# Changing a nanobody against a YtkA-like domain

The surface this nanobody covers, on a YtkA-like domain-containing protein from Macrococcus, is a patch of loops and neighboring strands where methionines and other hydrophobic side chains lie beside polar and charged groups. All structures and binding outcomes described here came from calculation, and none was measured.

Target sequence: MKKVLLLMVVSMLLVACNGKKEIKVEEQPKANEMSRFSVKITEGGKAVDDFKGTATFQMKGMDHGTIEANLNHQQDGIYENEIKLPMAGKWTAKIKGNNIDKTIELDIK

Starting nanobody: QLQLVESGGGLVQAGGSMRLSCAASRNIVKYDVGWHRQAPGKQRELVAKIWGTAPDYADSVKGRFTISRDNTKNTVYLQMNSLKVEDTAVYYCAAEDPQTLEEYWGQGTQVTVSS

Structure prediction before any mutation:
């Protein structure tokens, strides 16, 4: 086999081994009531079932505090908690833990 | 514990104005703070609330009432303009920690609007 083809295969395997970390919002909370927030966490298309971390919610464009919740594992890469967001509008949720640090935008009703 | 003390209530003619104050015993920056009212024989209702700089109002008071806060004085205000007889109630200051959901309530101040 040619050395150039082997180097390409090794480089592709290194990228595949690192796997793309993705977070999908399965359920977003509602304003002014206790409601469910859930996400699915995958790496390279496979469920991540050992994540330990938090979601930190911040309203966009406002100079006030954040709201933090632990993300509790359910199954098949799904993590959840209940939370009360005091205002409707544009929010960010920062998902952080296990070398994951991703910010998601939410439009809370 | 967070303590809230309302002041500024009293008797006012319809069409008049009144300003309520809610003094907090400590810093209120993190809290969702607001005013509720209870008229005789009625359930207590939200009037206005503020979290950070974002206010929210009951439909019945929009355009007439303004909530504000002064974090340096740990105080929340309710400016009430164009008062109506139906605004007669005991007004309560309340705060909620949005992280823990703990609630704190004042003792209330009477507002009476005469025709």
């Amino acid at each position: 086999m040619k050395k150039v083809l082997l180097l390409m295969v090794v480089s592709m395997l290194l990228v595949a081994c690192n796997g793309k970390k993705e977070i999908k919002v399965e359920e977003q909370p509602k304003a002014n009531e206790m409601s469910r927030f859930s996400v699915k966490i995958t790496e390279g298309g496979k469920a991540v079932d050992d994540f330990k971390g938090t979601a930190t919610f911040q309203m966009k464009g406002m100079d006030h505090g954040t709201i933090e919740a632990n993300l509790n594992h359910q199954q098949d890469g799904i993590y959840e908690n209940e939370i009360k967001l005091p205002m409707a509008g544009k929010w960010t949720a920062k998902i952080k833990g296990n070398n994951i640090d991703k910010t998601i935008e939410l439009d809370i009703k | 514990q967070l303590q809230l003390v309302e002041s500024g209530g009293g008797l006012v003619q319809a069409g008049g104005s009144m300003r309520l104050s809610c003094a907090a015993s400590r810093n209120i920056v993190k809290y969702d703070v607001g005013w509720h009212r209870q008229a005789p024989g009625k359930q207590r209702e939200l009037v206005a609330k503020i979290w950070g700089t974002a206010p929210d109002y009951a439909d019945s008071v929009k355009g007439r009432f303004t909530i504000s806060r002064d974090n340096t004085k740990n105080t929340v205000y309710l400016q009430m303009n164009s008062l109506k007889v139906e605004d007669t109630a005991v007004y309560y200051c309340a705060a909620e920690d949005p992280q823990t959901l703990e609630e704190y309530w004042g003792q209330g101040t009477q507002v009476t609007v005469s025709s």

Residues are numbered sequentially along each chain, not by an antibody scheme. In the starting nanobody's CDR2, Trp51 lay against target Gly65, Ile67, Pro86, Met87 and Trp91, while Lys49 and Ala54 also met Met87. CDR3 reached target Met34, Ile67, Glu68 and Lys84. Each trial altered the best design so far, called the parent.

1. T53K put a long, positive side chain in place of CDR2 Thr53, which grazed target Met62. Predicted affinity was far lower, and the parent was kept. The variant had no reliable placement on the target, so its contacts could not show why such a lightly engaged position mattered.

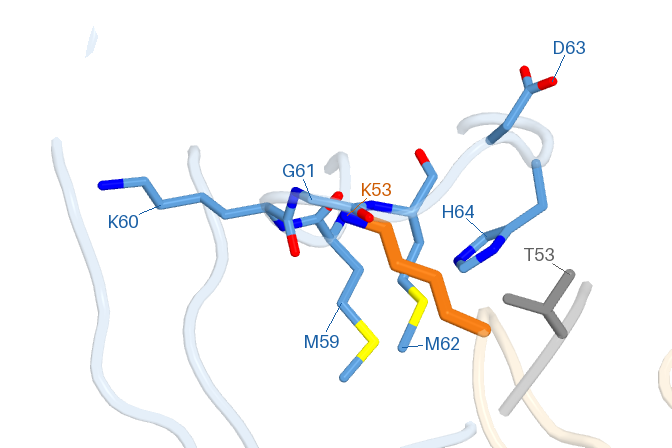
T53K is overlaid on the parent's pose near target Met59 through His64, with the old side chain gray, the new one orange and target residues blue. Dashes in these pictures mark polar contacts in a single prediction; some don't hold up in repeat predictions, and the text doesn't count them.

2. W51M replaced the CDR2 tryptophan lying across the hydrophobic patch, and E96Q neutralized CDR3 Glu96, the salt-bridge partner of target Lys84. The calculation strongly disfavored the pair, and it was dropped. No dependable complex emerged. Losing the broad ring or the charge pairing could each have been responsible.

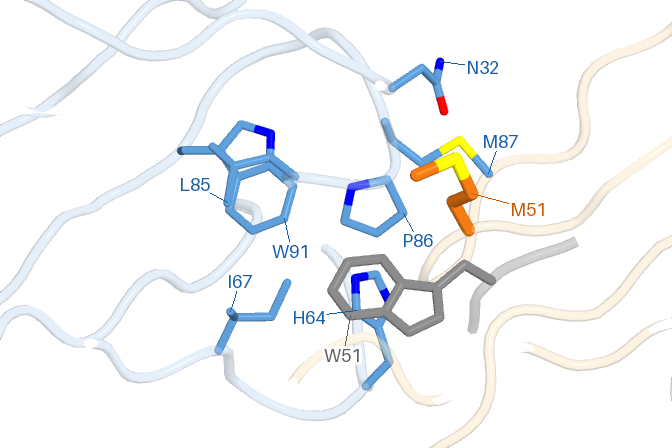
W51M is overlaid on the parent's pose among target residues including Ile67, Pro86, Met87 and Trp91.

3. T53G removed the CDR2 side chain that brushed target Met62, while P98V replaced the CDR3 proline resting on target Ile67. Predicted affinity fell steeply, and the parent stayed. The binding position became uncertain. Both changes free the backbone and may have loosened the loops, although neither was tested alone.

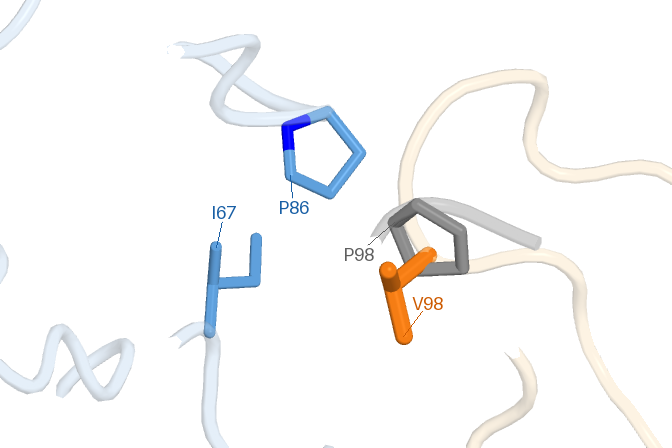
P98V is shown with target Ile67 and Pro86.

4. V29A shortened CDR1 Val29, which had no lasting contact with the target. The change was heavily disfavored by the calculation and was discarded. With no trustworthy pose, contacts offered no explanation. The valine may support the shape of its own loop.

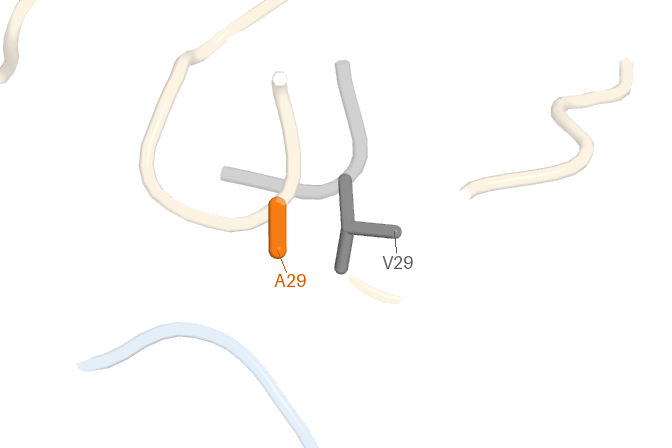
V29A is shown with no target residue near enough to draw.

5. I28V trimmed a carbon from neighboring Ile28, another CDR1 residue without consistent target contact. Predicted affinity was higher, and this variant became the parent. Val28 did not engage the target either, so any benefit was presumably indirect, perhaps through the way CDR1 settled against the rest of the nanobody.

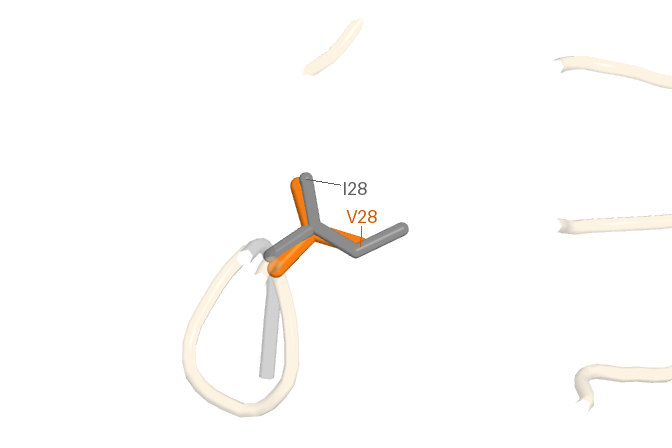
I28V appears with no target residue in drawing range.

6. K49R, Q99R and L101Q came together. CDR2 Lys49 had hydrogen-bonded to target Asn32 and the Pro86 backbone while lying against Met87. In CDR3, Gln99 had hydrogen-bonded to the backbone of target Glu68, and Leu101 had leaned on target Met34 and Lys84. The set gave much lower predicted affinity and was not kept. No clear binding mode remained. Bulkier arginines may have upset the hydrogen-bond geometry, or polar glutamine may have been a poor substitute for leucine.

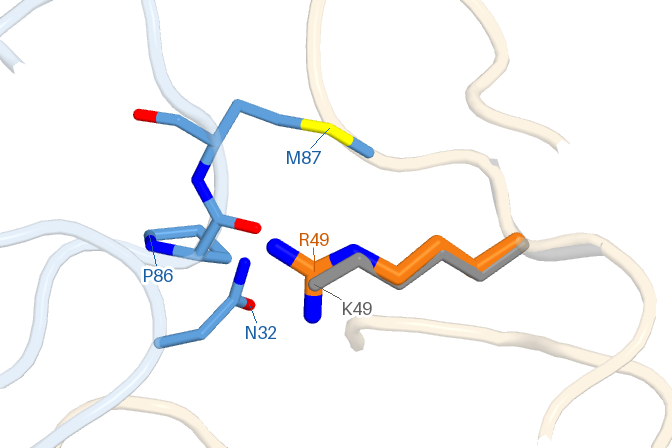
K49R is superimposed on the parent's pose beside target Asn32, Pro86 and Met87.

7. K49A removed the amine that bonded to target Asn32 and Pro86, I50L reshaped a CDR2 residue skimming target Met87, and E96Q took away the charge facing target Lys84. The calculation strongly disfavored this variant, leaving the parent in place. Its contacts could not be assigned. Weakening the polar anchors of CDR2 and CDR3 at once is a plausible cause, though Leu50 may have contributed.

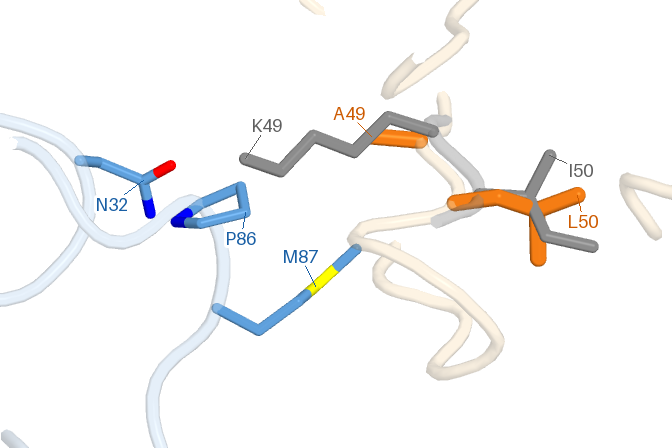
K49A and I50L are overlaid on the parent's pose with target Asn32, Pro86 and Met87.

8. K49P exchanged the same hydrogen-bonding lysine for proline, and I50Y placed an aromatic ring where Ile50 lightly met target Met87. Predicted affinity was far lower, so both were set aside. The nanobody found no convincing position. Proline cannot donate lysine's hydrogen bonds, and either it or the larger tyrosine could have distorted the start of CDR2.

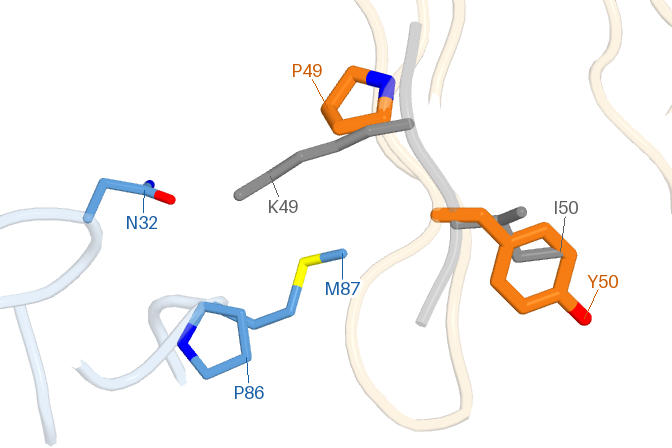
K49P and I50Y are superimposed on the parent's pose near target Asn32, Pro86 and Met87.

9. D32E lengthened CDR1 Asp32, which sat against target Pro86. With it, G52P stiffened CDR2 at a glancing contact with target Met62, and L101Y enlarged the CDR3 side chain on target Met34 and Lys84. The combination was sharply disfavored by the calculation and went no further. No reliable interface was obtained. Crowding or backbone strain might explain this, but no single change can be blamed.

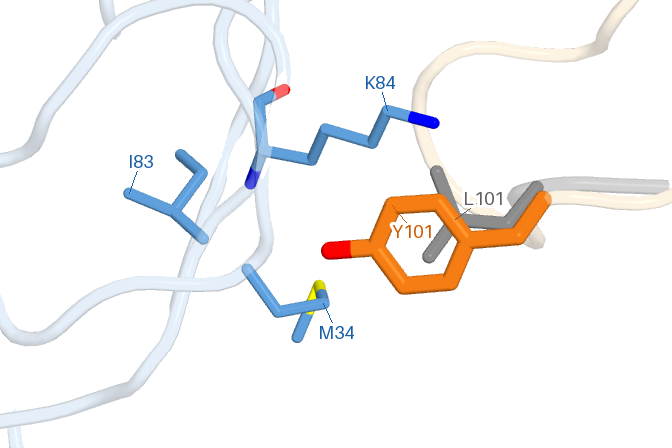
L101Y is overlaid on the parent's pose beside target Met34, Ile83 and Lys84.

10. D56Y swapped CDR2 Asp56, which lay against target Met87, for tyrosine. The calculation favored the change, and it joined I28V in the parent. Tyr56 touched the same methionine. An aromatic ring probably suited that nonpolar, sulfur-containing side chain better than a carboxylate, which is costly to shield from water.

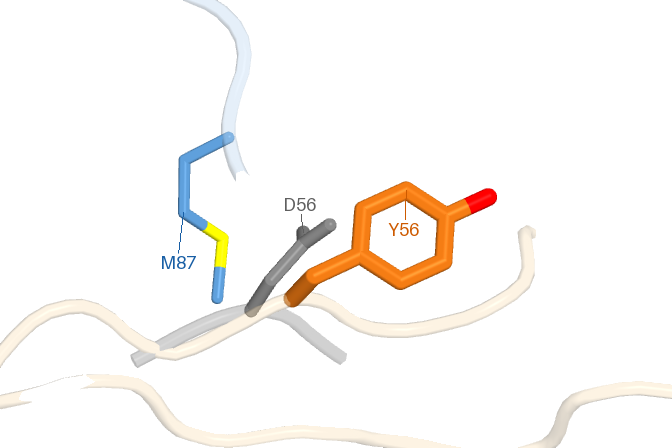
D56Y is shown next to target Met87.

11. P55T and P98V replaced two prolines, one in CDR2 just reaching target Met87 and one in CDR3 resting on target Ile67. Predicted affinity dropped far below that of the parent, which was retained. The pose was too uncertain to interpret. In this sequence background, the loops may have depended on proline's rigidity.

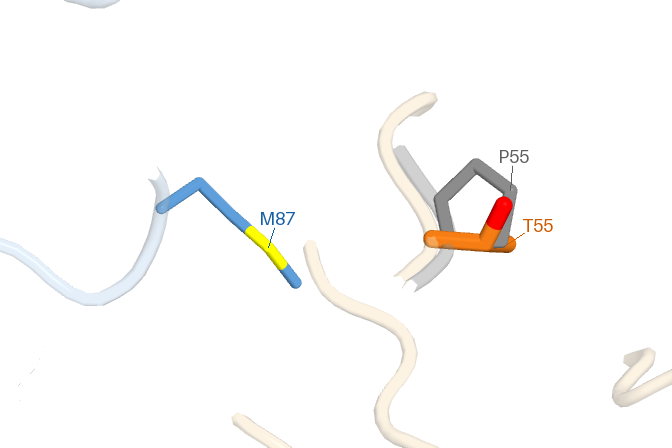
P55T is superimposed on the parent's pose near target Met87.

12. T53K was tried on the parent now carrying Val28 and Tyr56, in which Thr53 still grazed target Met62. It was again strongly disfavored by the calculation and was not adopted. No settled pose revealed a cause, but the intervening changes had evidently not made lysine acceptable on its own.

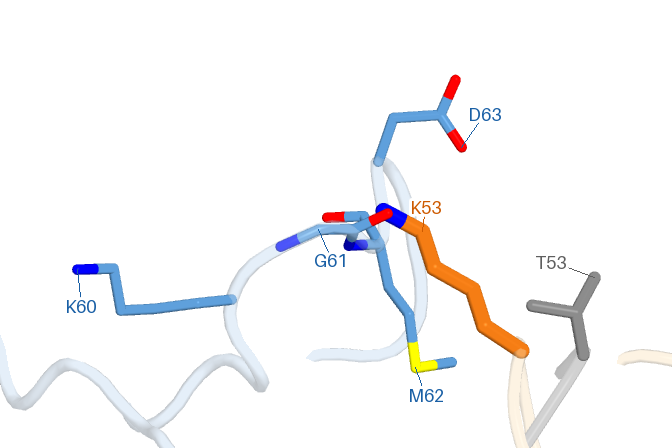
T53K is overlaid on the parent's pose alongside target Lys60, Gly61, Met62 and Asp63.

13. I50V shortened the CDR2 residue brushing target Met87, and L101N put a small amide where CDR3 Leu101 met target Met34 and Lys84. Much lower predicted affinity ruled the pair out. The new contacts were unresolved. Loss of leucine's nonpolar surface is a reasonable guess, though Val50 could share the responsibility.

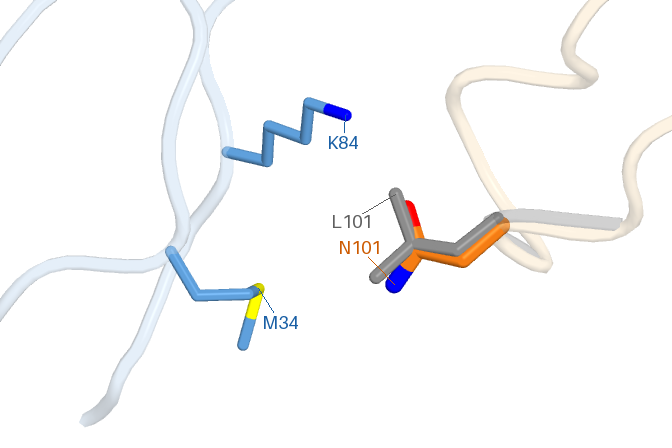
L101N is superimposed on the parent's pose with target Met34 and Lys84.

14. T53K, P55T and P98V were combined, altering the light CDR2 contacts with target Met62 and Met87 and the CDR3 contact with target Ile67. Predicted affinity was higher, and all three entered the parent. Lys53 and Thr55 kept the same faint contacts, while Val98 reached target Pro86 as well as Ile67. Elsewhere, nanobody Trp51 gained contact with target Met59, and nanobody Tyr56 lost its packing against Met87. Split between trials 11 and 12, these changes had been strongly disfavored on the very same parent. Their effects therefore did not simply add, perhaps because only the full set let the loops settle into a different fit.

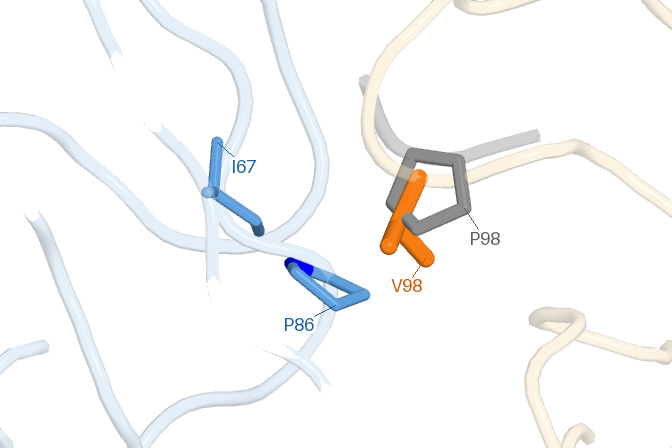
P98V appears beside target Ile67 and Pro86.

15. Y31L in CDR1 and Y57D in CDR2 replaced two tyrosines, neither in sustained contact with the target. The pair was favored by the calculation and carried forward. Leu31 and Asp57 made no lasting contacts either, so the interface did not explain the gain or show which change supplied it.

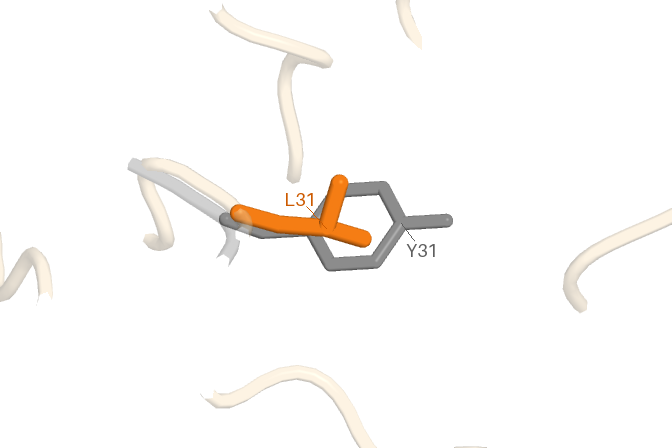
Y31L is shown without target residues, none being close enough to draw.

16. E102K reversed the charge of CDR3 Glu102, which had no regular partner on the target. Predicted affinity was essentially unchanged, and the parent kept its glutamate. Lys102 found no partner either, suggesting that charge mattered little here.

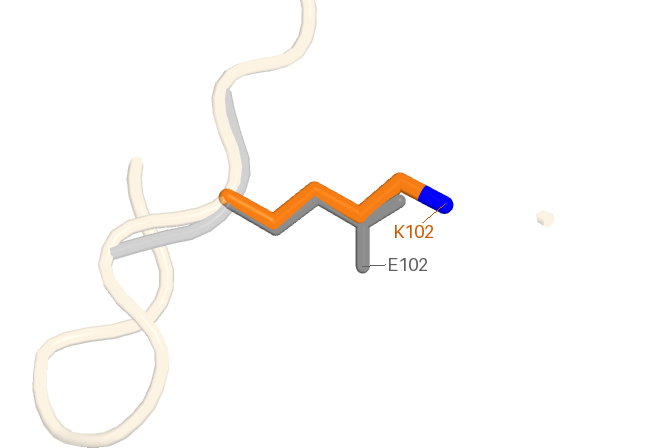
E102K appears with no target residue close enough to include.

The best design came from trial 15 and carried I28V, Y31L, T53K, P55T, D56Y, Y57D and P98V. Its predicted affinity was far higher than that of the starting nanobody, and its interface was modelled with confidence.

Final nanobody: QLQLVESGGGLVQAGGSMRLSCAASRNVVKLDVGWHRQAPGKQRELVAKIWGKATYDADSVKGRFTISRDNTKNTVYLQMNSLKVEDTAVYYCAAEDVQTLEEYWGQGTQVTVSS

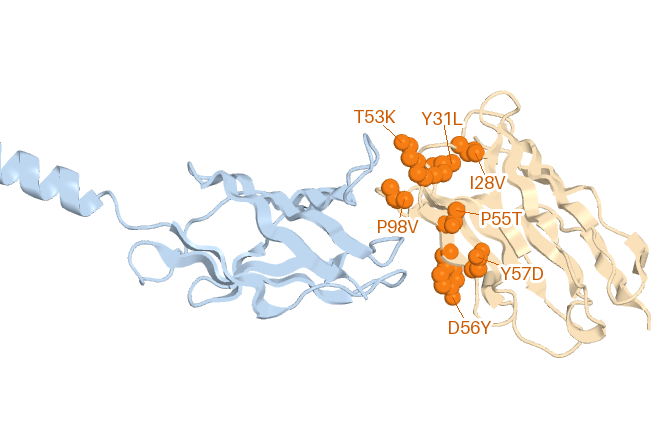
The whole final complex shows the target in pale blue and the nanobody in pale orange, with side chains that differ from the start as orange spheres.

The predictions favor a binder that covers this target's methionine-rich patch with nonpolar side chains. In the final model, the broad ring of Trp51 spanned target Met59, Met62, Gly65, Pro86, Met87 and Trp91. Around it, small Ala54 met target Met59 and Met87, Val98 lay on target Ile67 and Pro86, Asp32 also touched Pro86, and Leu101 covered target Met34 and Lys84.

They also favor keeping the polar anchors: lysine at 49 for target Asn32 and the Pro86 backbone, an acid at 96 for target Lys84, and glutamine at 99 for the backbone of target Glu68. Every variant that altered these residues, Trp51 or Leu101 was strongly disfavored, although each carried other changes too. Tyrosine was preferred to aspartate at 56, even though its packing on target Met87 did not persist.

Away from the contacts, the predictions favor valine at both 28 and 29, and Leu31 together with Asp57. They argue against shrinking Val29 to alanine, and against using Lys53 or the Thr55 and Val98 pair separately, since those three were favored only as a set.